# Designing a minibinder against protoporphyrinogen IX dehydrogenase

The target was protoporphyrinogen IX dehydrogenase [quinone] from Cohaesibacter.

Target sequence: MAKIALFFVSQDGQTNKIAHTLSSHLTSSAHRVTLFDLRDTAVSASDIEEADLVIVLAAIRYGFHLKPAERFLSTYGDKLCKKPLVMLSVNLTARKPHKRTIEHSVYLQKWLKRHPLEPRIVRAIAGKLDYPSYRFFDRFMIQLIMRITKGPTDPSVTVEFTDWDQVKELAEEISQLV

Starting binder: QTAEELLQDIVDDDGIERLAFFYYRRFLFGDDDDDDDEEELEEFLAEYGPDIVDLVQRVLESFFREFFSRFRRRRR

Predicted complex (target, then binder):
């Protein structure tokens, strides 16, 4: 039994869904998981120090990881580097399986360059494409990106790209670290 | 061979997203001196060279101009 601290940023529903699904798999493997939503929770050094492993799960918005996650990584870097660390990025490019690893994902490469914390696992997970929820200009930009990258462009659709088998496999990989 | 097909042959999905959001952030927030935007442009130039970055920028600007032309017409 390991104490796992999972820090995530709740801005859209998909990152929250991934966080809870990952937590459920880890709990089923007899680990104790504490969820911290970086939007709403004041985090202390003891939340990191008491954990056997730390997970950070952050989505990309407008080309960058969400600021609460970036501030967390910067603020607690000295504590985080002393723990087994898992960094998980939620982004639409990961709908293509080769874009899920550090070797092929520029988002992951830049994330580690900014935060040189030596995580045990760094991975990208595909999120959800939800055109009905987007603001007008955001929708147009996503349609343009999808048109060029050969993804869905129908502004009435919702597509969940998340590979739930990947999330389960990640839970197994994380369990082997502790 | 369309401009879209040319872009896909030259620039990977990450590059397309990063450049599209680079221009979108400048549209939303202006040409402020943002360290992240400067770093992003330097990385594009190092990765692709100035000719390819300029080509991608021109294609994206063309899409933005077409969108704004239709948007302005609808508002009138």
């Amino acid at each position: 039994m390991a104490k796992i601290a999972l820090f995530f940023v709740s801005q859209d529903g998909q990152t929250n869904k991934i966080a809870h699904t990952l937590s459920s798999h880890l709990t089923s493997s007899a680990h104790r998981v504490t969820l911290f939503d970086l939007r709403d929770t004041a985090v202390s050094a003891s939340d990191i120090e008491e954990a056997d492993l730390v997970i950070v799960l952050a989505a990309i918005r407008y080309g960058f990881h969400l600021k609460p996650a970036e501030r967390f990584l910067s603020t607690y870097g000295d504590k985080l580097c002393k723990k087994p660390l898992v960094m998980l990025s939620v982004n639409l490019t990961a709908r293509k399986p080769h874009k899920r690893t550090i070797e092929h994902s520029v988002y992951l490469q830049k994330w580690l360059k900014r935060h040189p914390l030596e995580p045990r696992i760094v991975r990208a997970i595909a999120g959800k494409l939800d055109y009905p929820s987007y603001r007008f200009f955001d929708r147009f930009m996503i349609q343009l990106i999808m048109r060029i990258t050969k993804g869905p462009t129908d502004p009435s659709v919702t597509v969940e790209f998340t590979d739930w088998d990947q999330v389960k496999e990640l839970a197994e990989e994380i369990s082997q670290l502790v | 061979q369309t401009a879209e097909e040319l872009l896909q042959d030259i620039v990977d999905d990450d590059g397309i997203e990063r450049l599209a959001f680079f221009y979108y952030r400048r549209f939303l927030f202006g040409d402020d001196d943002d360290d992240d935007d400067e770093e992003e442009l330097e990385e594009f130039l190092a990765e692709y060279g100035p000719d390819i970055v300029d080509l991608v920028q021109r294609v994206l600007e063309s899409f933005f101009r077409e969108f704004f032309s239709r948007f302005r017409r609808r508002r009138r």

All structures and binding effects here were computed rather than measured, so however plausible, they remain predictions.

## The second helix and its neighbours

In round 1, under Q8S+D14E+Y24F, predicted affinity for the target went down. In the parent, meaning the best design so far, binder Gln8 hydrogen-bonded to the backbone of target Ile148, and binder Asp14 formed a salt bridge with target Lys99. Binder Tyr24 lay among target Tyr62, Phe137, Asp138 and Met141, hydrogen-bonding to Asp138. The variant could not be placed reliably on the target, so its new contacts were unknown, and this round alone could not separate the substitutions.

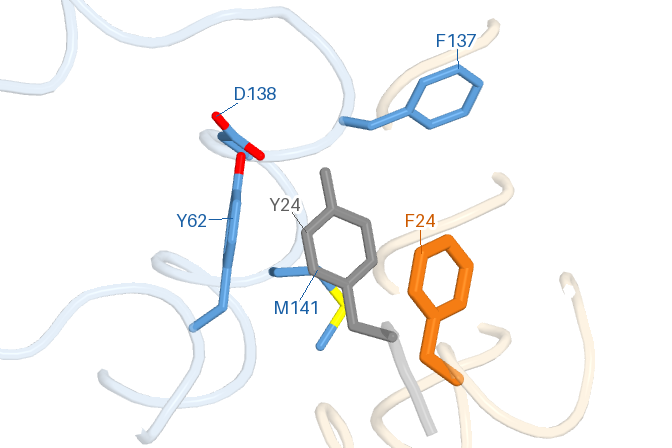
Y24F overlaid on the parent's pose, with the old side chain in gray, the new one in orange, and target Tyr62, Phe137, Asp138 and Met141 in blue. Each close-up shows one of several predicted models, with close polar atoms joined by dashes; the description keeps to bonds found in a majority of the models.

In round 2, the binder with A20N was predicted to underperform the parent. Ala20, on the binder's second helix, had rested against target Ile145. No trustworthy complex emerged with asparagine, but a plausible reading is that its amide, which needs hydrogen-bond partners, was a poor match for that hydrocarbon surface.

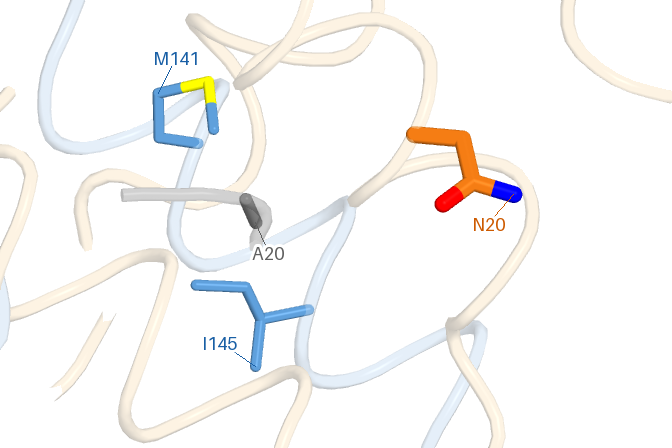
A20N overlaid on the parent's pose, beside target Met141 and Ile145.

Round 3 tested E43R+F64K, and modelled binding worsened. Glu43, on the binder's third helix, had paired with target Lys110, while Phe64, on its fourth, had touched target Met141. The variant's placement was uncertain. Arginine could have turned an attraction into a repulsion, and lysine could have brought a charge into a nonpolar contact. Either might have accounted for the loss.

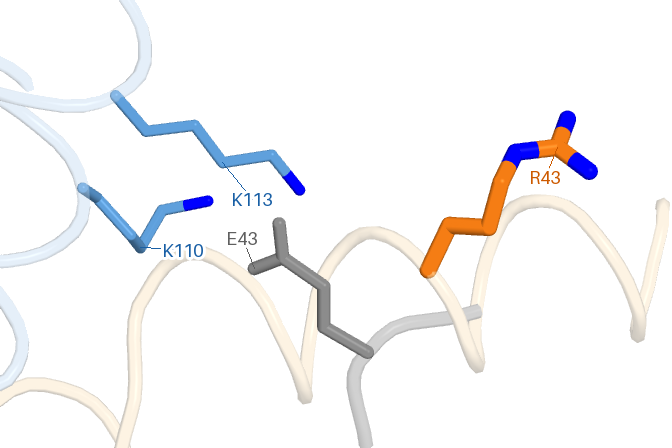
E43R overlaid on the parent's pose, near target Lys110 and Lys113.

Under I16N+F67Y, in round 4, computed affinity fell. Binder Ile16 had leaned on target Ile148 and Thr149, and binder Phe67 had met the target's cluster of Phe136, Phe137 and Phe140. Both substitutions added polar groups to largely greasy contacts, which may have made those surfaces costlier to bury. With no dependable model of the complex, neither could be singled out.

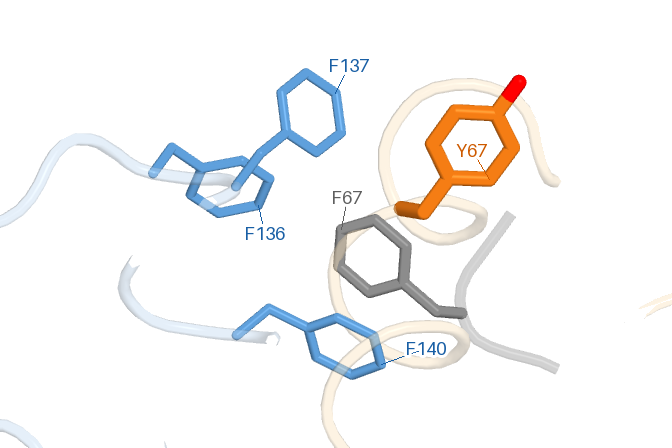
F67Y overlaid on the parent's pose, facing target Phe136, Phe137 and Phe140.

## The aromatic contacts around target Tyr62 and Met141

In round 5, the binder with Y24F alone fell short of the parent in predicted binding. Phenylalanine retained the ring of binder Tyr24 and lacked only its hydroxyl, yet the binding mode became uncertain. The likely explanation was the loss of hydrogen bonding to target Asp138. A polar bond within a mostly nonpolar patch can fix the register of a helix in a way that greasy contact alone does not. This substitution could have been enough to explain round 1.

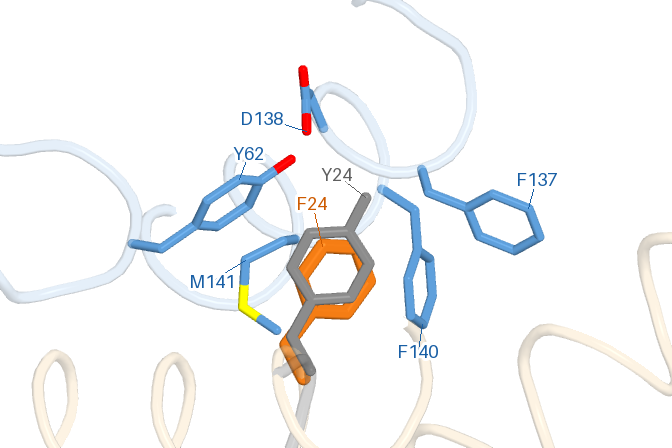
Y24F among target Tyr62, Phe137, Asp138, Phe140 and Met141.

Round 6 combined E4I+Y24F+F63A, and binding was again predicted to worsen. Besides removing the same hydroxyl, it took away the charge with which binder Glu4 paired with target Arg147, and the ring with which binder Phe63 covered target Leu144. No convincing arrangement was found. Since Y24F was unfavorable by itself, little could be concluded about the other two substitutions.

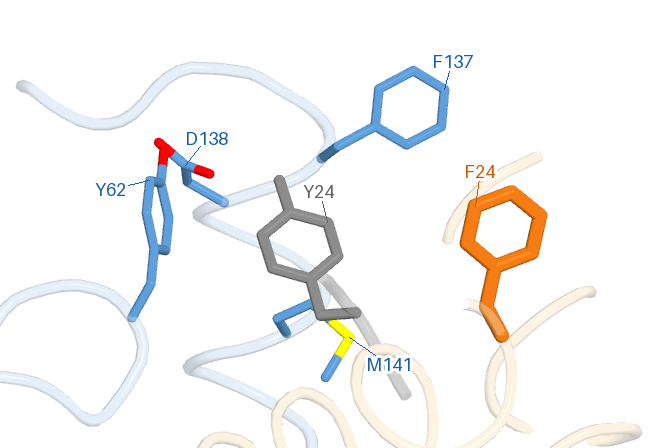
Y24F overlaid on the parent's pose, next to target Tyr62, Phe137, Asp138 and Met141.

Under F21N, in round 7, modelled affinity dropped. Phe21, in the middle of the binder's second helix, had bridged the target's Tyr62 and Gly63 loop and its helical Ile142 and Ile145. The variant lacked a well-defined bound position. Asparagine is much smaller and more polar, so it probably could not fill the space between loop and helix as an aromatic ring did.

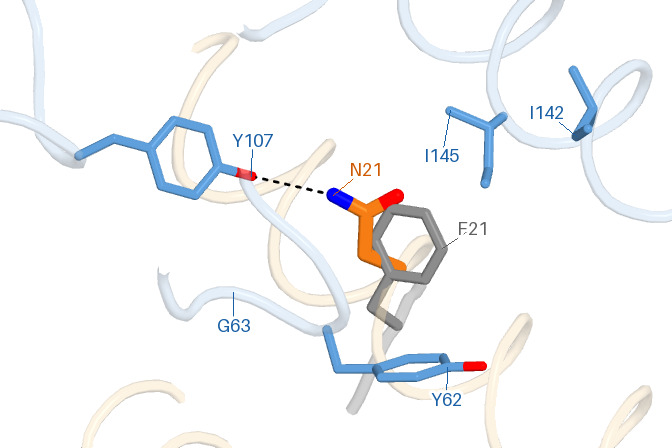
F21N with target Tyr62, Gly63, Tyr107, Ile142 and Ile145.

In round 8, the binder with L7Y+F64W was expected to bind less well than the parent. Binder Leu7 had touched target Ile148, and binder Phe64 had touched target Met141. Both replacements were bulkier and might have crowded either the interface or the binder's own helices. That remained a guess, because the complex could not be modelled with confidence.

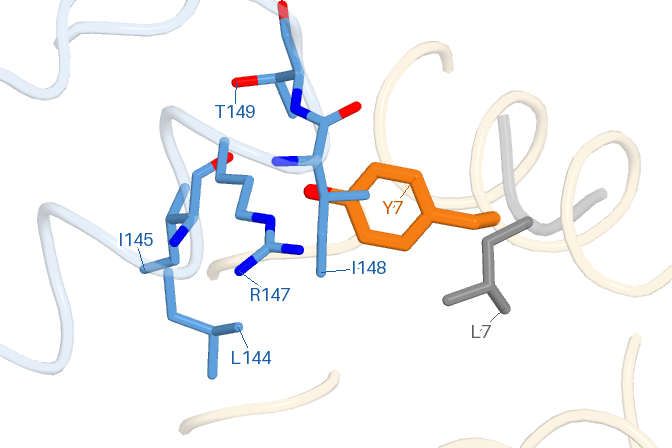
L7Y overlaid on the parent's pose, near target Leu144, Ile145, Arg147, Ile148 and Thr149.

Round 9 brought E17R+F64Y, and computed binding weakened. Binder Glu17 had fitted among target Thr93, Tyr107 and Ile145, hydrogen-bonding to Tyr107. Arginine reversed its charge near a lysine- and arginine-rich stretch of the target, while tyrosine added a hydroxyl to the ring that met target Met141. The new contacts were unresolved. Binder Phe64 had now been replaced in several losing variants, but never alone, so its own importance was unproven.

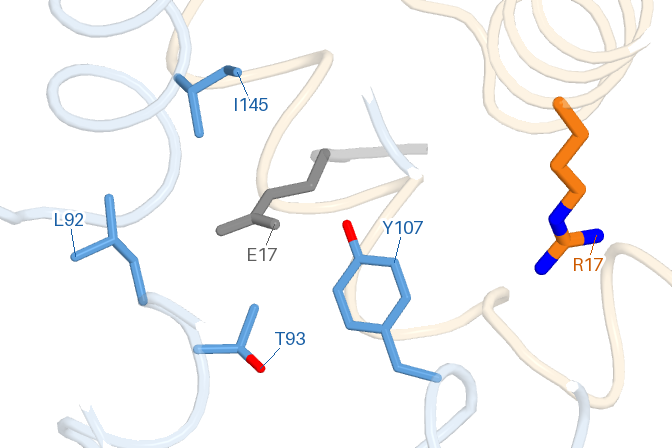
E17R overlaid on the parent's pose, among target Leu92, Thr93, Tyr107 and Ile145.

## The polar rim and the fourth helix

Under Q8S alone, in round 10, predicted affinity went up. Gln8, on the binder's first helix, had contacted target Ile148 and Lys150 and hydrogen-bonded to the Ile148 backbone. Serine kept only the packing against Ile148. Elsewhere, binder Asp13 gained contact with target Thr93, and binder Phe63 with target Phe140. The local contacts did not explain the gain, although a shorter side chain may have let the binder settle differently. Q8S was carried forward, a reminder that a useful substitution can hide in a losing combination such as round 1.

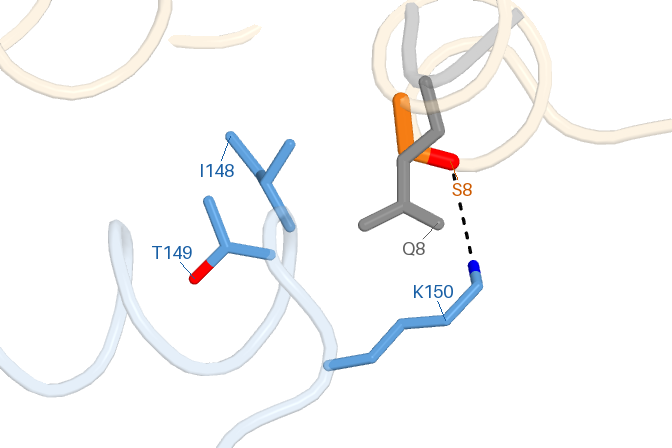
Q8S beside target Ile148, Thr149 and Lys150.

In round 11, the binder with R25L+F63L was predicted to underperform the new parent by a wide margin. Binder Arg25 had hydrogen-bonded to the backbone of target Tyr62 and lain against the target's Phe64. Binder Phe63 had spread across target Phe140, Leu144 and Arg147. A leucine side chain cannot make that hydrogen bond and covers less surface than a phenyl ring. Either deficit could have mattered, and no credible complex was available to distinguish them.

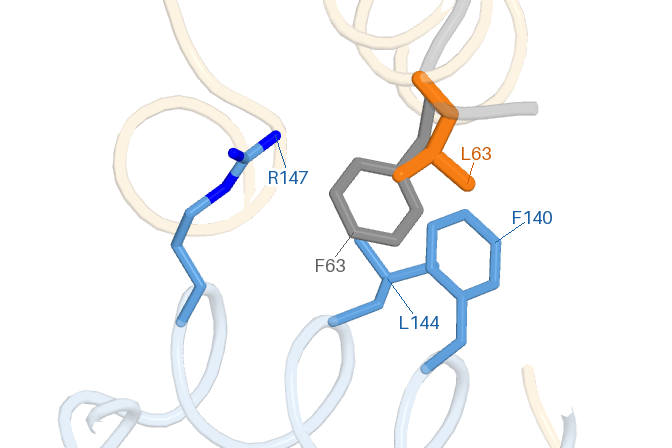
F63L overlaid on the parent's pose, facing target Phe140, Leu144 and Arg147.

Round 12 introduced D14E+L60F, and modelled binding improved. Binder Glu14 kept the aspartate's salt bridge to target Lys99 and its hydrogen bond to the Val106 backbone. With an extra methylene, it also reached target Thr93 and Ser105 and hydrogen-bonded to the Tyr107 backbone. On the fourth helix, binder Leu60 had only grazed target Leu144, whereas Phe60 sat against both Leu144 and Met141.

Nearby, binder Asp13 gained a salt bridge to target Arg95 but stopped packing against Thr93 and Lys96, and binder Glu4 lost its packing against target Arg147. Longer reach at both substituted sites plausibly helped, though this round could not divide the credit. Both substitutions entered the parent.

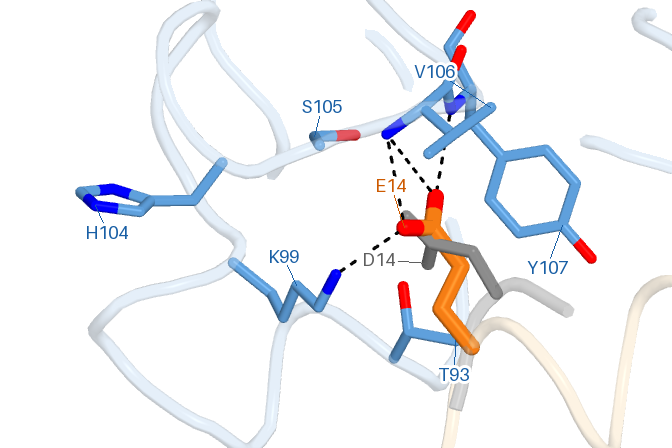
D14E among target Thr93, Lys99, His104, Ser105, Val106 and Tyr107.

Under F71N, in round 13, predicted affinity held about steady. Phe71, toward the end of the binder's fourth helix, had rested on target Phe136, which asparagine scarcely reached. Meanwhile, binder Phe27 picked up contact with target Phe137. The ring at position 71 thus seemed dispensable, perhaps because it lay at the edge of the interface. With no clear gain, the parent kept Phe71.

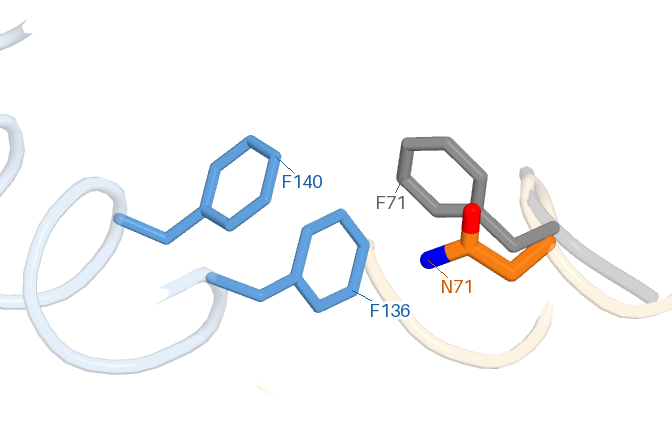
F71N near target Phe136 and Phe140.

In round 14, the binder with D12E+E17D+F71I fell far behind the parent in computed binding, and its position on the target became unreliable. Binder Asp12 had paired with target Lys99, binder Glu17 had hydrogen-bonded to target Tyr107, and binder Phe71 had touched target Phe136. All the charges were preserved, which pointed toward geometry. Since position 71 had tolerated asparagine, the altered acids were the likelier suspects. Asp17 in particular may have been too short to reach Tyr107, though it was not tested alone.

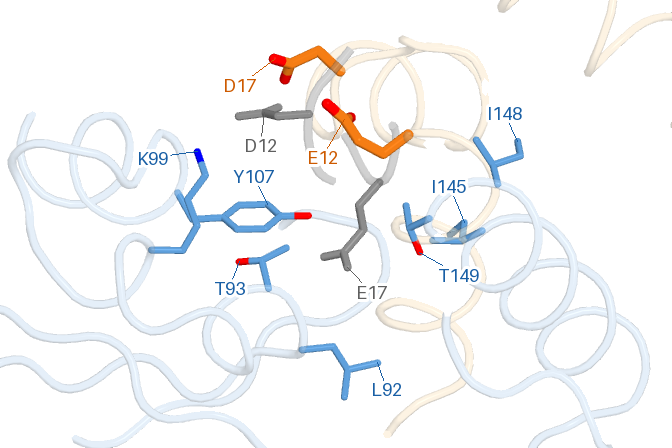
E17D and D12E overlaid on the parent's pose, with target Thr93, Lys99, Tyr107, Ile145 and Ile148.

## The hydrophobic face from target Phe137 to Ile145

Round 15 tried A20V+F21Y+F67A, and predicted binding improved greatly. Where binder Ala20 had touched only target Ile145, Val20 also met Met141 and Leu144. Binder Tyr21 preserved the ring's contacts with target Tyr62, Gly63 and Ile145, exchanging Ile142 for Met141, with no hydrogen bond to the target evident for its hydroxyl. Binder Ala67 gave up target Phe136 and Phe137 but still touched Phe140.

Elsewhere, binder Glu17 added a hydrogen bond to target Thr93, binder Glu4 regained packing on target Arg147, and binder Phe27 met target Phe137, while binder Phe60 lost target Met141. Fuller nonpolar packing at position 20 and a retained ring at 21 would fit the earlier asparagine results, and a smaller residue at 67 may have eased the fit. None was isolated, and all three were carried forward.

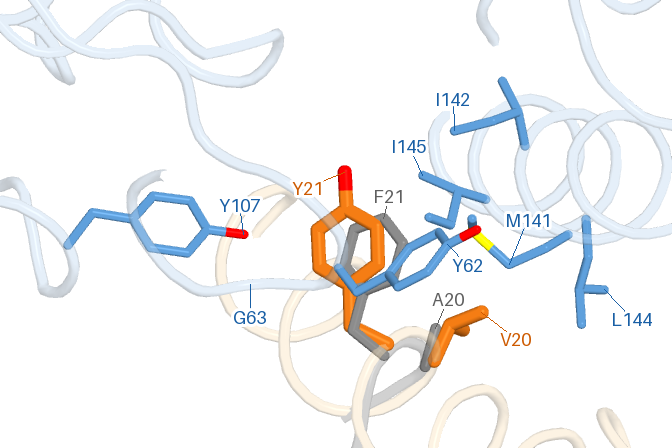
F21Y and A20V against target Tyr62, Gly63, Met141, Ile142, Leu144 and Ile145.

Under F27Q, in round 16, modelled affinity went down sharply, and no dependable bound structure remained. Phe27, late in the binder's second helix, had contacted only target Phe137, so the loss was larger than its footprint suggested. With the ring at binder position 67 gone, this aromatic contact may have mattered more. Glutamine might also have disturbed the binder's own packing.

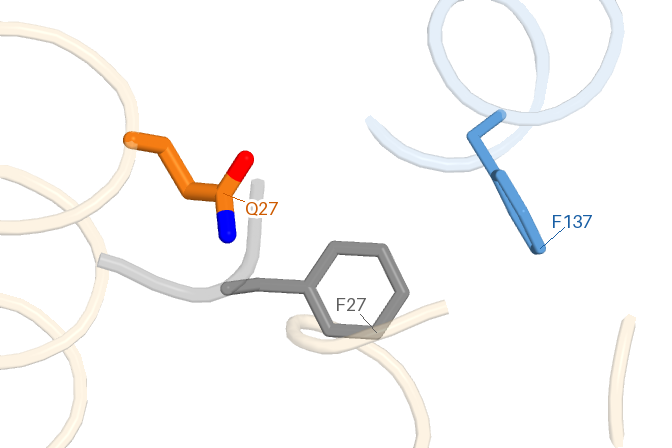
F27Q overlaid on the parent's pose, beside target Phe137.

In round 17, the binder with F60L, a return to the starting residue, was predicted to underperform the parent. Leucine still touched target Leu144, as phenylalanine had. Binder Val59 gained contact with that residue too, and binder Asp36 formed a salt bridge with target Arg114, while binder Glu14 lost its packing against target Lys99. These shifts did not clearly explain the decline. The reversal nonetheless supported a contribution from Phe60 itself, possibly through its greater bulk, and the parent kept it.

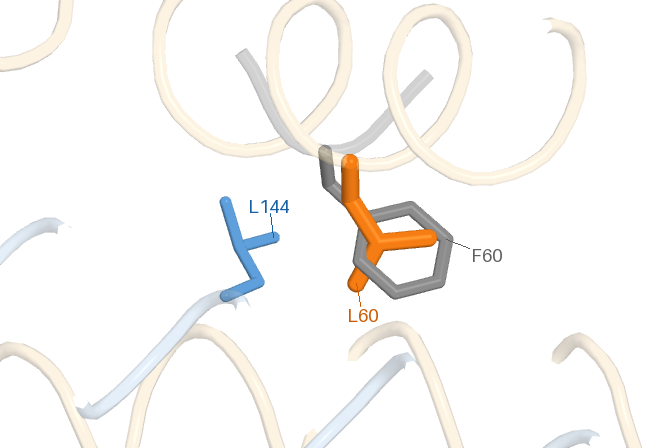
F60L next to target Leu144.

## What this target wants from a binder

The best design overall came from round 15. It carried Q8S+D14E+A20V+F21Y+L60F+F67A, had a confidently modelled interface, and was predicted to bind far better than the starting design.

Final binder: QTAEELLSDIVDDEGIERLVYFYYRRFLFGDDDDDDDEEELEEFLAEYGPDIVDLVQRVFESFFREAFSRFRRRRR

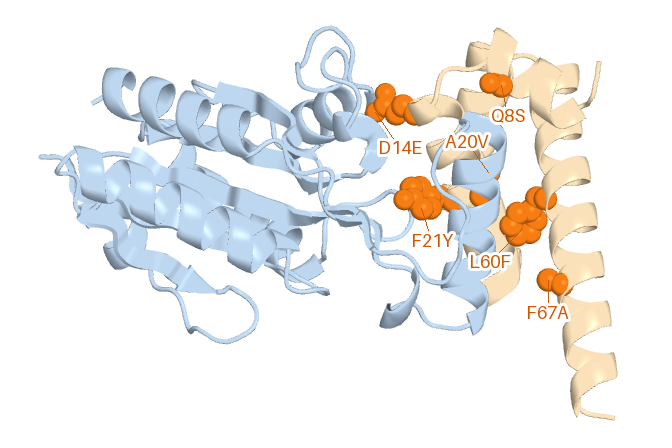
The whole final complex, with the target in pale blue, the binder in pale orange, and side chains that differ from the start as orange spheres.

The predictions favored a nonpolar face covering target Phe137, Phe140, Met141, Leu144, Ile145 and Ile148, supplied mainly by the binder's second and fourth helices. Single substitutions gave the clearest guidance. The binder did best with a nonpolar residue at 20, an aromatic ring at 21, and phenylalanine at 27 and 60. Position 24 called for tyrosine, whose hydroxyl could bond to target Asp138. Serine was preferred to glutamine at 8, and position 71 tolerated losing its ring. Val20, Tyr21 and Ala67 were supported only as a set.

Around that face, the predictions favored acidic binder residues facing the target's positive rim: Glu4 at Arg147, Asp12 and Glu14 at Lys99, Asp13 and Glu17 at Arg95, and Glu43 at Lys110. Length appeared to matter along with charge, with glutamate at 14 and 17 reaching hydrogen-bond partners around target Tyr107. Support for these acids, and for keeping binder Ile16, Arg25, Phe63 and Phe64, came from modelled contacts and combined substitutions, so it was less certain.

The changes to avoid, by these predictions, were polar amides at binder positions 20, 21 and 27, removal of the Tyr24 hydroxyl, and a return to leucine at 60. More tentatively, they argued against reversing the charge of Glu17 or Glu43, or shortening Glu17.